# Substitutions in a minibinder against TnpV

The target is the TnpV protein from Actinomycetes.

Target sequence: MNRYGEQAMTHWKEHKPQAFGELENPEEFFTALGEEISTEIETRARELAGQEPDGEGYLQRLQRLNTSRLTAEGEVLRERVLLDVEPDQE

Starting binder sequence: SKKEERKILKKILAVLLEISLAIFLAINQVDFLIKVLDELEKEVPPGSEAAKIIKEAKKLLRKIKKALKEAQKEKSKITKKAKKAKKALR

This is the structural model for those sequences.
Amino acid sequence: MNRYGEQAMTHWKEHKPQAFGELENPEEFFTALGEEISTEIETRARELAGQEPDGEGYLQRLQRLNTSRLTAEGEVLRERVLLDVEPDQE
Amino acid sequence: SKKEERKILKKILAVLLEISLAIFLAINQVDFLIKVLDELEKEVPPGSEAAKIIKEAKKLLRKIKKALKEAQKEKSKITKKAKKAKKALR
């Protein structure tokens, strides 16, 4: 299970305990979900990074790629994991 | 009033979800920067001044990661308290 699957499982245990308890095989479910999230993050980060600018230096490239990755992670995790909570929480 | 306090606790729980994301992304950022330093380390002679500086930077990043993991635990405790307080005001 990757780190995104582990994060999603921790979130479900804390914020979706009923849905978590209904899973027949949680390890299999979150392993699959984690791989889906990882792939979506990679795709989104590539889109956000765009074309490499002319004359880009080492620091500029590091900052662009890191910013794109951080943005993609936040967007995908918020959409797929953190906004999904059970009503008695709110 | 109990109604207004409960409404504020819902906002606090939303902020705690954002804190959870911030901690998780910070851990991922640390791991990414360690990987960048690992690749740079391959380009310098072992025992060089550059290699020593890279090792010091990675040591700092591991110290930061440890602190971030402790913050995850504290966030979970605070989240449980907020959920309990909100339920008590129902």

All structures and outcomes here are computed predictions, not measurements.

## Tyrosine in place of Glu18

Does tyrosine in place of the binder's Glu18 make it stick better to the target?

Result: No, predicted binding stays near that of the parent sequence, meaning the best design so far. This first-helix position trades a salt bridge with target Arg78 for packing against Arg78 and Leu82. Nearby contacts both form and break, perhaps cancelling out.

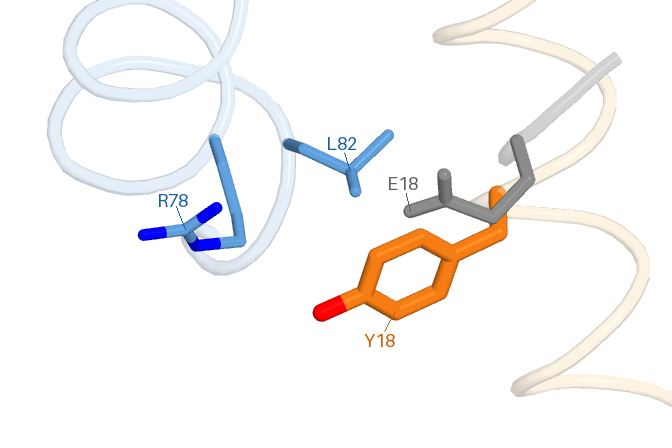
Tyrosine (orange) in place of Glu18 (gray), with target Arg78 and Leu82 (blue). Dashes in these pictures mark polar contacts in a single prediction; the discussion ignores those that don't recur across predictions.

## Isoleucine in place of Asn28

Is it true that isoleucine in place of Asn28 gives a poorer binder?

Result: No, predicted binding is comparable. This first-helix asparagine hydrogen-bonds to target Glu73, whereas isoleucine rests against Arg3, Tyr4 and Glu73. The added packing may compensate for the lost bond.

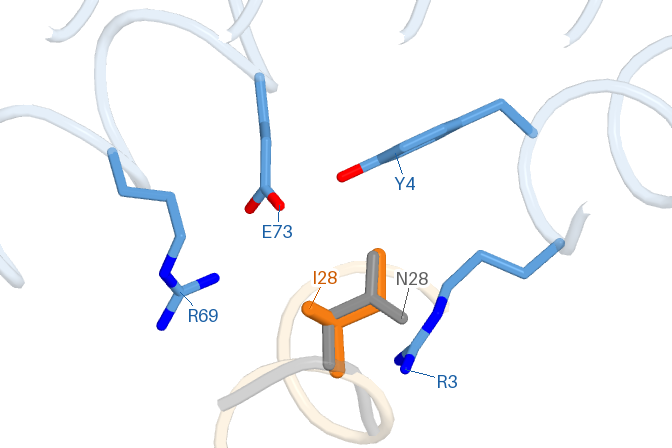
Isoleucine in place of Asn28, with target Arg3, Tyr4, Arg69 and Glu73.

## Phenylalanine in place of Leu25

Does phenylalanine in place of Leu25 reduce the binder's affinity?

Result: Yes, predicted affinity falls sharply. Leucine, in the first helix, fits against target Leu70, Glu73 and Gly74. Phenylalanine cannot be placed reliably, so its contacts are unknown, but the ring may be too bulky so close to the target helix.

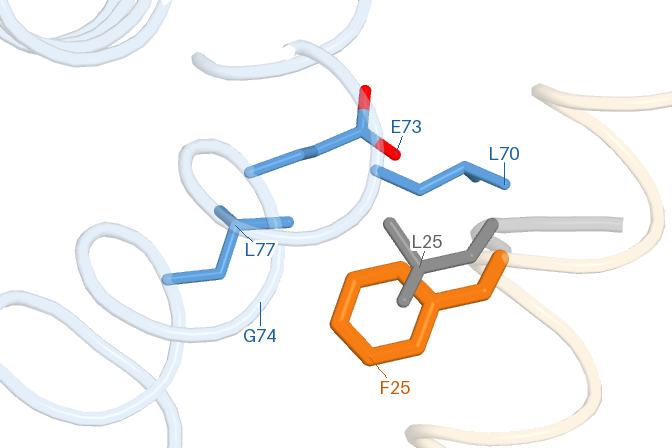
Phenylalanine in place of Leu25, with target Leu70, Glu73, Gly74 and Leu77.

## Tyrosine in place of Lys83

Gain, loss or no change from tyrosine in place of the binder's Lys83?

Result: A predicted gain, and this variant becomes the parent sequence. From the second helix, lysine hydrogen-bonds to target His15 and the Glu14 backbone. Tyrosine keeps a bond to His15 and also packs against it, plausibly a favorable pairing of rings. Binder Lys10 gains a salt bridge to target Asp88, and binder Ser20 a hydrogen bond to target Gln7, which may also help.

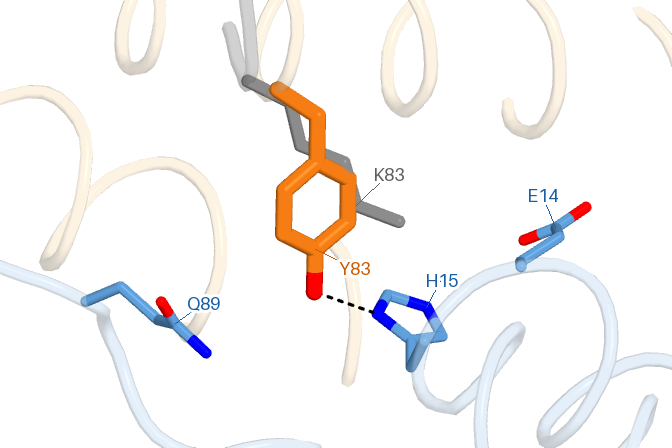
Tyrosine in place of Lys83, with target Glu14, His15 and Gln89.

## Leucine in place of Phe32

Does leucine in place of the binder's Phe32 weaken binding?

Result: No, modelled binding looks unaffected. The first-helix ring covers target Leu62, Asn66 and Arg69, while leucine only grazes Asn66. The contacts do not explain why this costs so little.

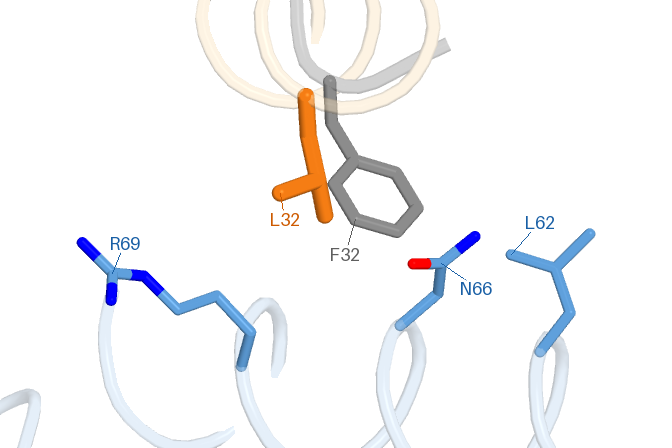
Leucine in place of Phe32, with target Leu62, Asn66 and Arg69.

## Serine in place of Leu25

How is binding affected by serine in place of the binder's Leu25?

Result: Negatively, in the prediction. Serine hydrogen-bonds to target Glu73 but gives up leucine's packing against Leu70, Glu73 and Gly74. Since phenylalanine also fares badly, the site seems to prefer a medium-sized hydrophobic side chain.

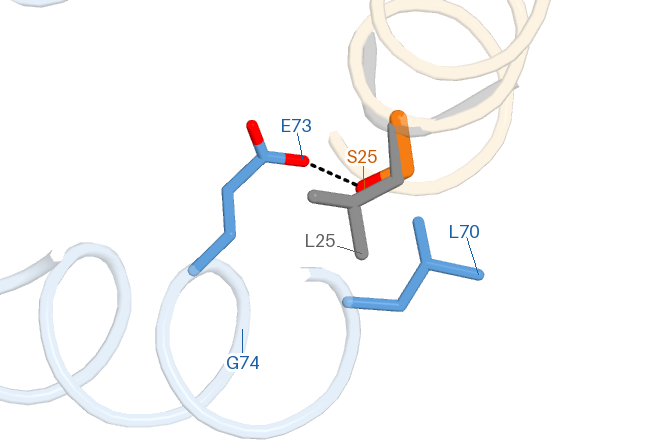
Serine in place of Leu25, with target Leu70, Glu73 and Gly74.

## Methionine in place of Gln29

Does methionine in place of Gln29 help the binder hold the target?

Result: No, predicted binding worsens. Glutamine, in the first helix, hydrogen-bonds to target Asn66 and Arg69. Methionine lies against Asn66 and Leu70 but lacks the amide, and its packing apparently cannot replace those bonds.

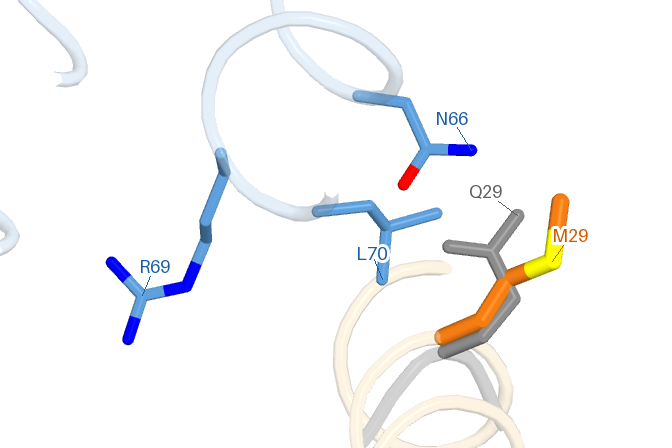
Methionine in place of Gln29, with target Asn66, Arg69 and Leu70.

## Valine in place of Lys86

A colleague expects poorer binding from valine in place of the binder's Lys86. Does the prediction agree?

Result: No, computed binding is comparable. The second helix loses a salt bridge to target Asp88, which valine scarcely reaches. Binder Lys10 also pairs with that aspartate, possibly making this bridge dispensable.

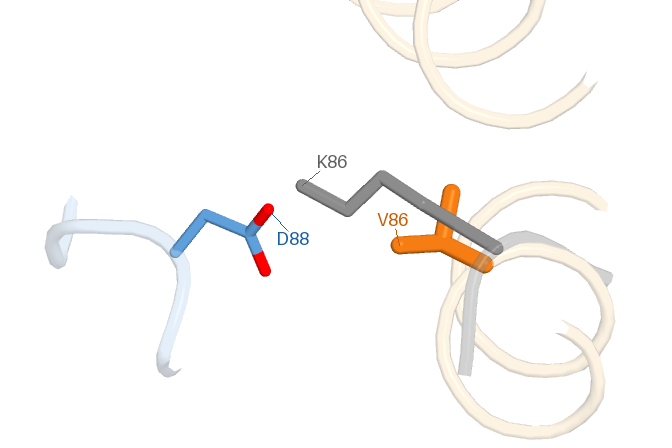
Valine in place of Lys86, with target Asp88.

## Aspartate in place of Glu18

Does aspartate in place of Glu18 lower the binder's affinity?

Result: No, predicted affinity stays about the same. The shorter acid keeps the salt bridge with target Arg78, although binder Phe32 loses contact with target Arg69. Together with the tyrosine variant, this suggests a tolerant position.

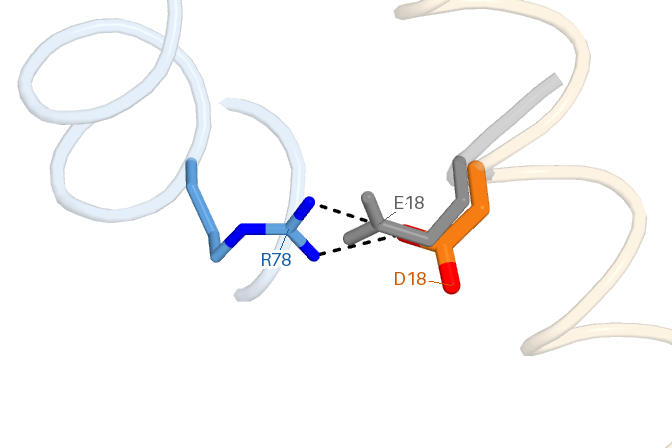
Aspartate in place of Glu18, with target Arg78.

## Phenylalanine in place of Leu33

Does phenylalanine in place of the binder's Leu33 bring a gain, a loss or no change?

Result: A predicted gain, and the substitution joins Tyr83 in the parent sequence. This first-helix leucine has no lasting target contact, whereas the larger ring reaches target Leu62. Binder Leu17 also picks up target Leu82, so added hydrophobic packing is a likely explanation.

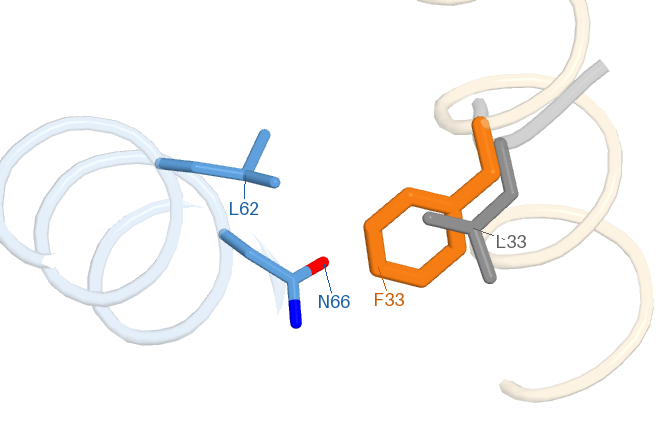
Phenylalanine in place of Leu33, with target Leu62 and Asn66.

## Tyrosine in place of Phe24

Does tyrosine in place of the binder's Phe24 weaken binding?

Result: Yes, it is predicted to. Phenylalanine, in the first helix, nestles among target Arg3, Tyr4, Gln7 and Leu77, of which tyrosine keeps only Gln7. Binder Leu21 also loses target Arg78. The added hydroxyl may not fit without displacing the ring.

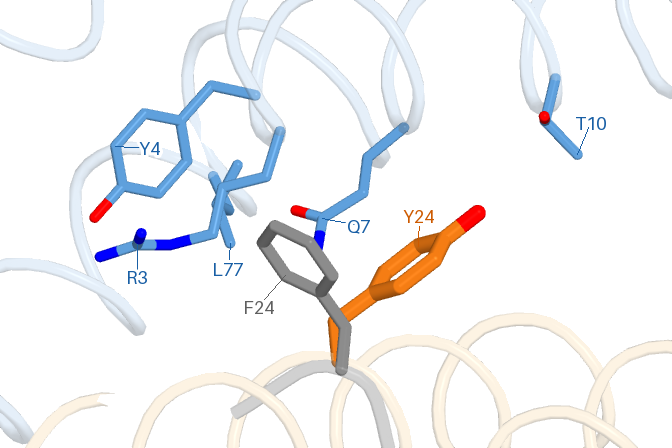
Tyrosine in place of Phe24, with target Arg3, Tyr4, Gln7, Thr10 and Leu77.

## Methionine in place of Asp31

How does methionine in place of the binder's Asp31 affect binding?

Result: Hardly at all, as modelled. A salt bridge from the first helix to target Arg3 becomes packing against the same arginine, apparently an even exchange.

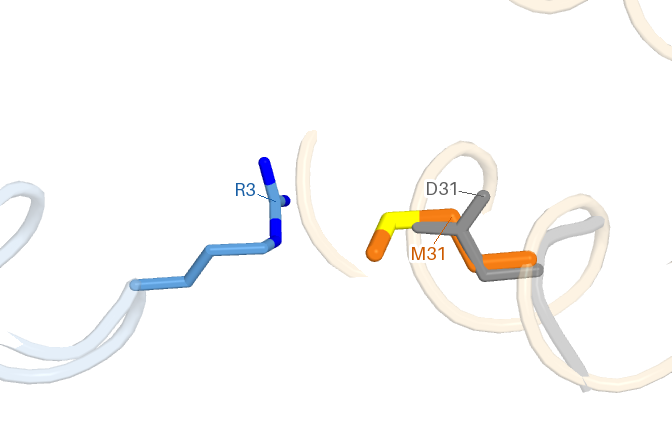
Methionine in place of Asp31, with target Arg3.

## Tyrosine in place of Asn28

Does tyrosine in place of Asn28 make the binder stick better?

Result: No, predicted binding is far worse. In the current parent sequence, asparagine hydrogen-bonds to target Arg3 and Glu73, and through its backbone to Arg69. Tyrosine instead presses against target Arg69, Leu70 and Glu73, and binder Asp31 loses its salt bridge to target Arg3. Because isoleucine is tolerated in the starting sequence, bulk seems a likelier cause than the lost bonds alone.

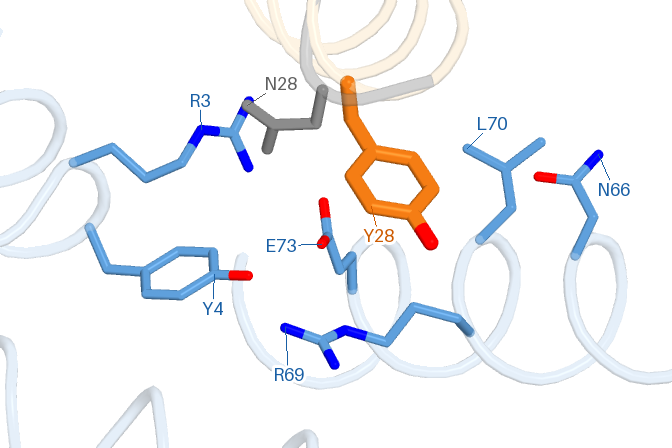
Tyrosine in place of Asn28, with target residues including Arg3, Arg69, Leu70 and Glu73.

## Isoleucine in place of Phe24

Is it true that isoleucine in place of Phe24 gives a poorer binder than the parent sequence?

Result: Yes, predicted binding is weaker. Like tyrosine, isoleucine retains target Gln7 but loses Arg3, Tyr4 and Leu77. Hydrophobicity alone seems insufficient here, and the shape of the plain phenyl ring probably matters.

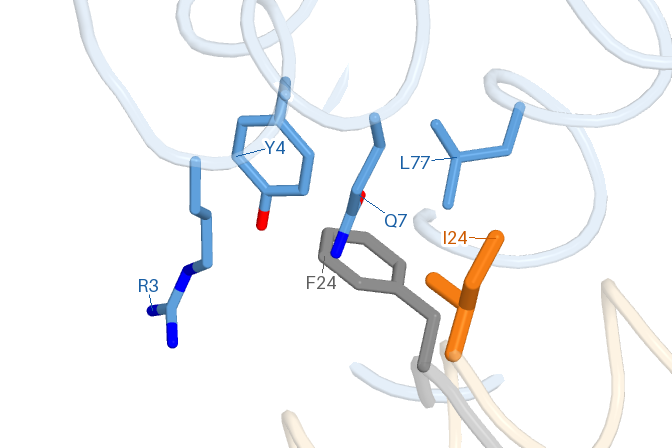
Isoleucine in place of Phe24, with target Arg3, Tyr4, Gln7 and Leu77.

## Methionine in place of Arg90

Does methionine in place of Arg90 reduce the binder's affinity?

Result: No, computed affinity is essentially unchanged. The terminal arginine only brushes target Gln89, while methionine lies against Gln89 and Glu90. Binder Arg6 loses a salt bridge to target Asp88, perhaps offsetting the new packing.

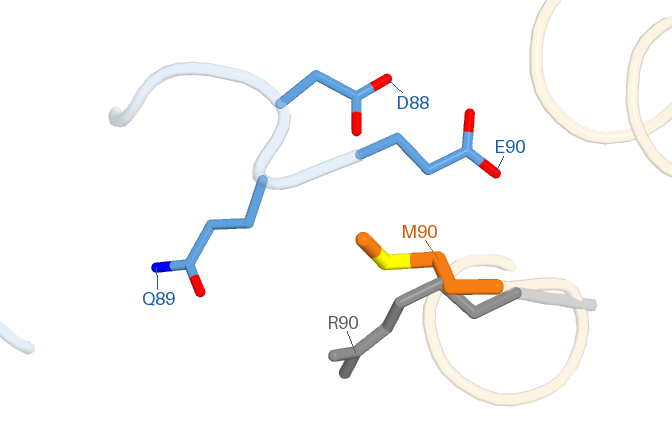
Methionine in place of Arg90, with target Asp88, Gln89 and Glu90.

## Alanine in place of Leu17

Gain, loss or no change from alanine in place of the binder's Leu17?

Result: A predicted gain, and the substitution enters the parent sequence. This first-helix position keeps its contact with target His15 but loses Leu82. On the binder's second helix, Lys75 now hydrogen-bonds to target His15, and binder Thr79 meets target Glu14 and His15. Meanwhile, binder Tyr83 releases that histidine and binder Lys86 loses its bridge to target Asp88. The smaller side chain may let the second helix settle more favorably.

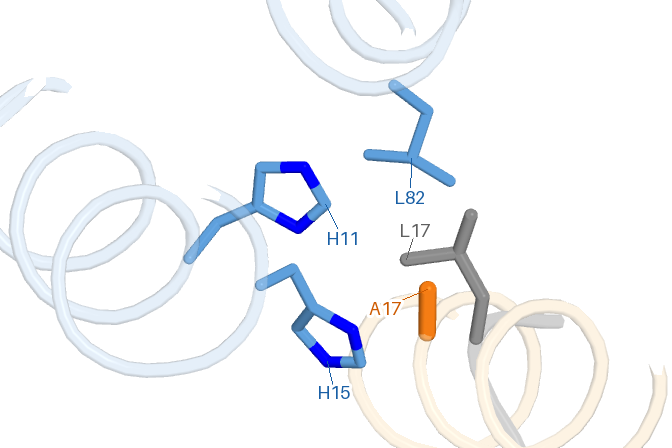
Alanine in place of Leu17, with target His11, His15 and Leu82.

## Methionine in place of Asp31, alongside Ala17

With Ala17 now in the binder, does methionine in place of Asp31 weaken binding?

Result: No, predicted binding again looks unaffected. Packing against target Arg3 once more replaces the salt bridge, suggesting that a negative charge is optional here.

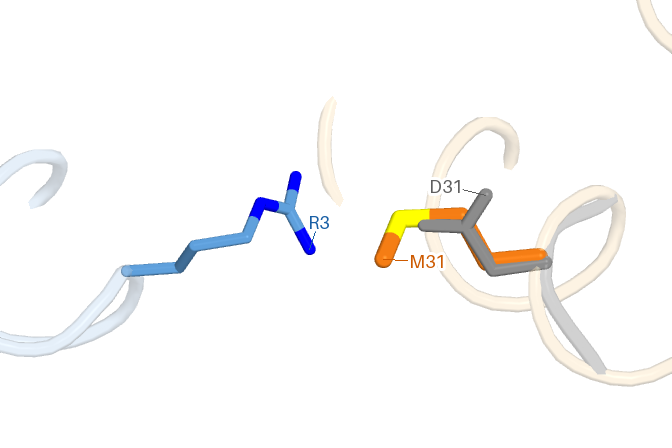
Methionine in place of Asp31, with target Arg3.

## Alanine in place of Leu21

How is binding affected by alanine in place of the binder's Leu21?

Result: Negatively, according to the prediction. Leucine reaches from the first helix to target Leu77, Arg78 and Leu82, whereas alanine only skims Gln7 and Leu82. Binder Leu25 and Asn28 also lose packing, so this leucine probably fills a hydrophobic patch and steadies its neighbors.

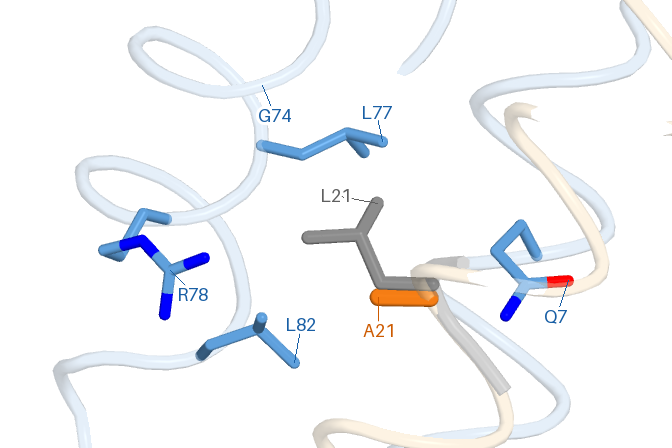
Alanine in place of Leu21, with target Gln7, Gly74, Leu77, Arg78 and Leu82.

## Lysine in place of Arg90

Does lysine in place of Arg90 improve the binder's grip?

Result: No, predicted binding stays roughly where it is. In this background, neither residue makes lasting contact with the target, and the positive charge is conserved, so there is presumably little to gain or lose.

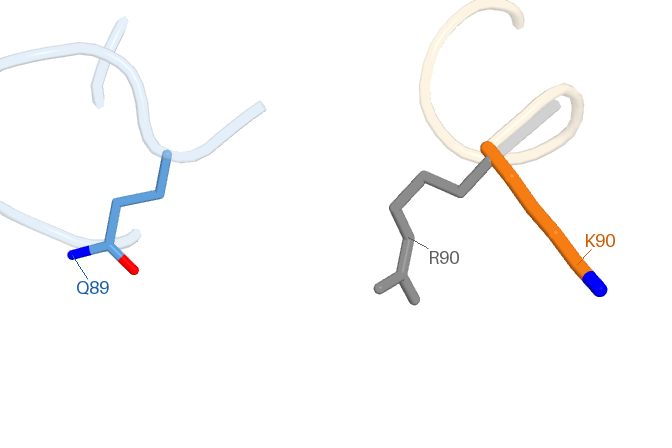
Lysine in place of Arg90, with target Gln89.

## What the predictions favor

The best design carries alanine in place of Leu17, phenylalanine in place of Leu33 and tyrosine in place of Lys83. Its interface is modelled with confidence, and its predicted binding is far better than that of the starting design.

Final binder sequence: SKKEERKILKKILAVLAEISLAIFLAINQVDFFIKVLDELEKEVPPGSEAAKIIKEAKKLLRKIKKALKEAQKEKSKITKKAYKAKKALR

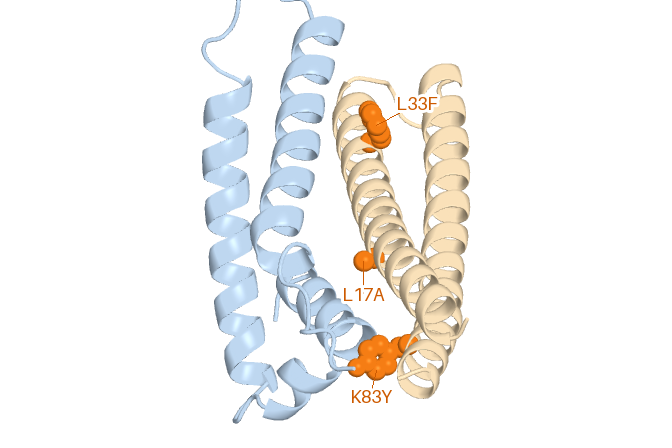
The final complex, with the target pale blue, the binder pale orange and the substituted side chains as orange spheres.

The predictions favor a closely fitted hydrophobic strip along the binder's first helix: Leu21 against target Leu77, Arg78 and Leu82; Phe24 against target Arg3, Tyr4, Gln7 and Leu77; and Leu25 against target Leu70 and Glu73. Beside it, they favor a modestly sized side chain at binder position 28 and a hydrogen-bonding glutamine at 29, facing target Asn66.

Around that core, they favor a small residue at binder position 17 and aromatic residues at 33 and 83, although the contacts depend on context. In the final design, binder Tyr83 meets target Pro17 and Glu86, binder Phe33 has no steady target contact, and binder Lys75 and Thr79 engage target Glu14 and His15.

Binder positions 18, 31, 32, 86 and 90 tolerate the individual substitutions tried. The predictions argue against large rings at 25 or 28, very small side chains at 21 or 25, exchanging the amide at 29 for methionine, and replacing Phe24, even with tyrosine.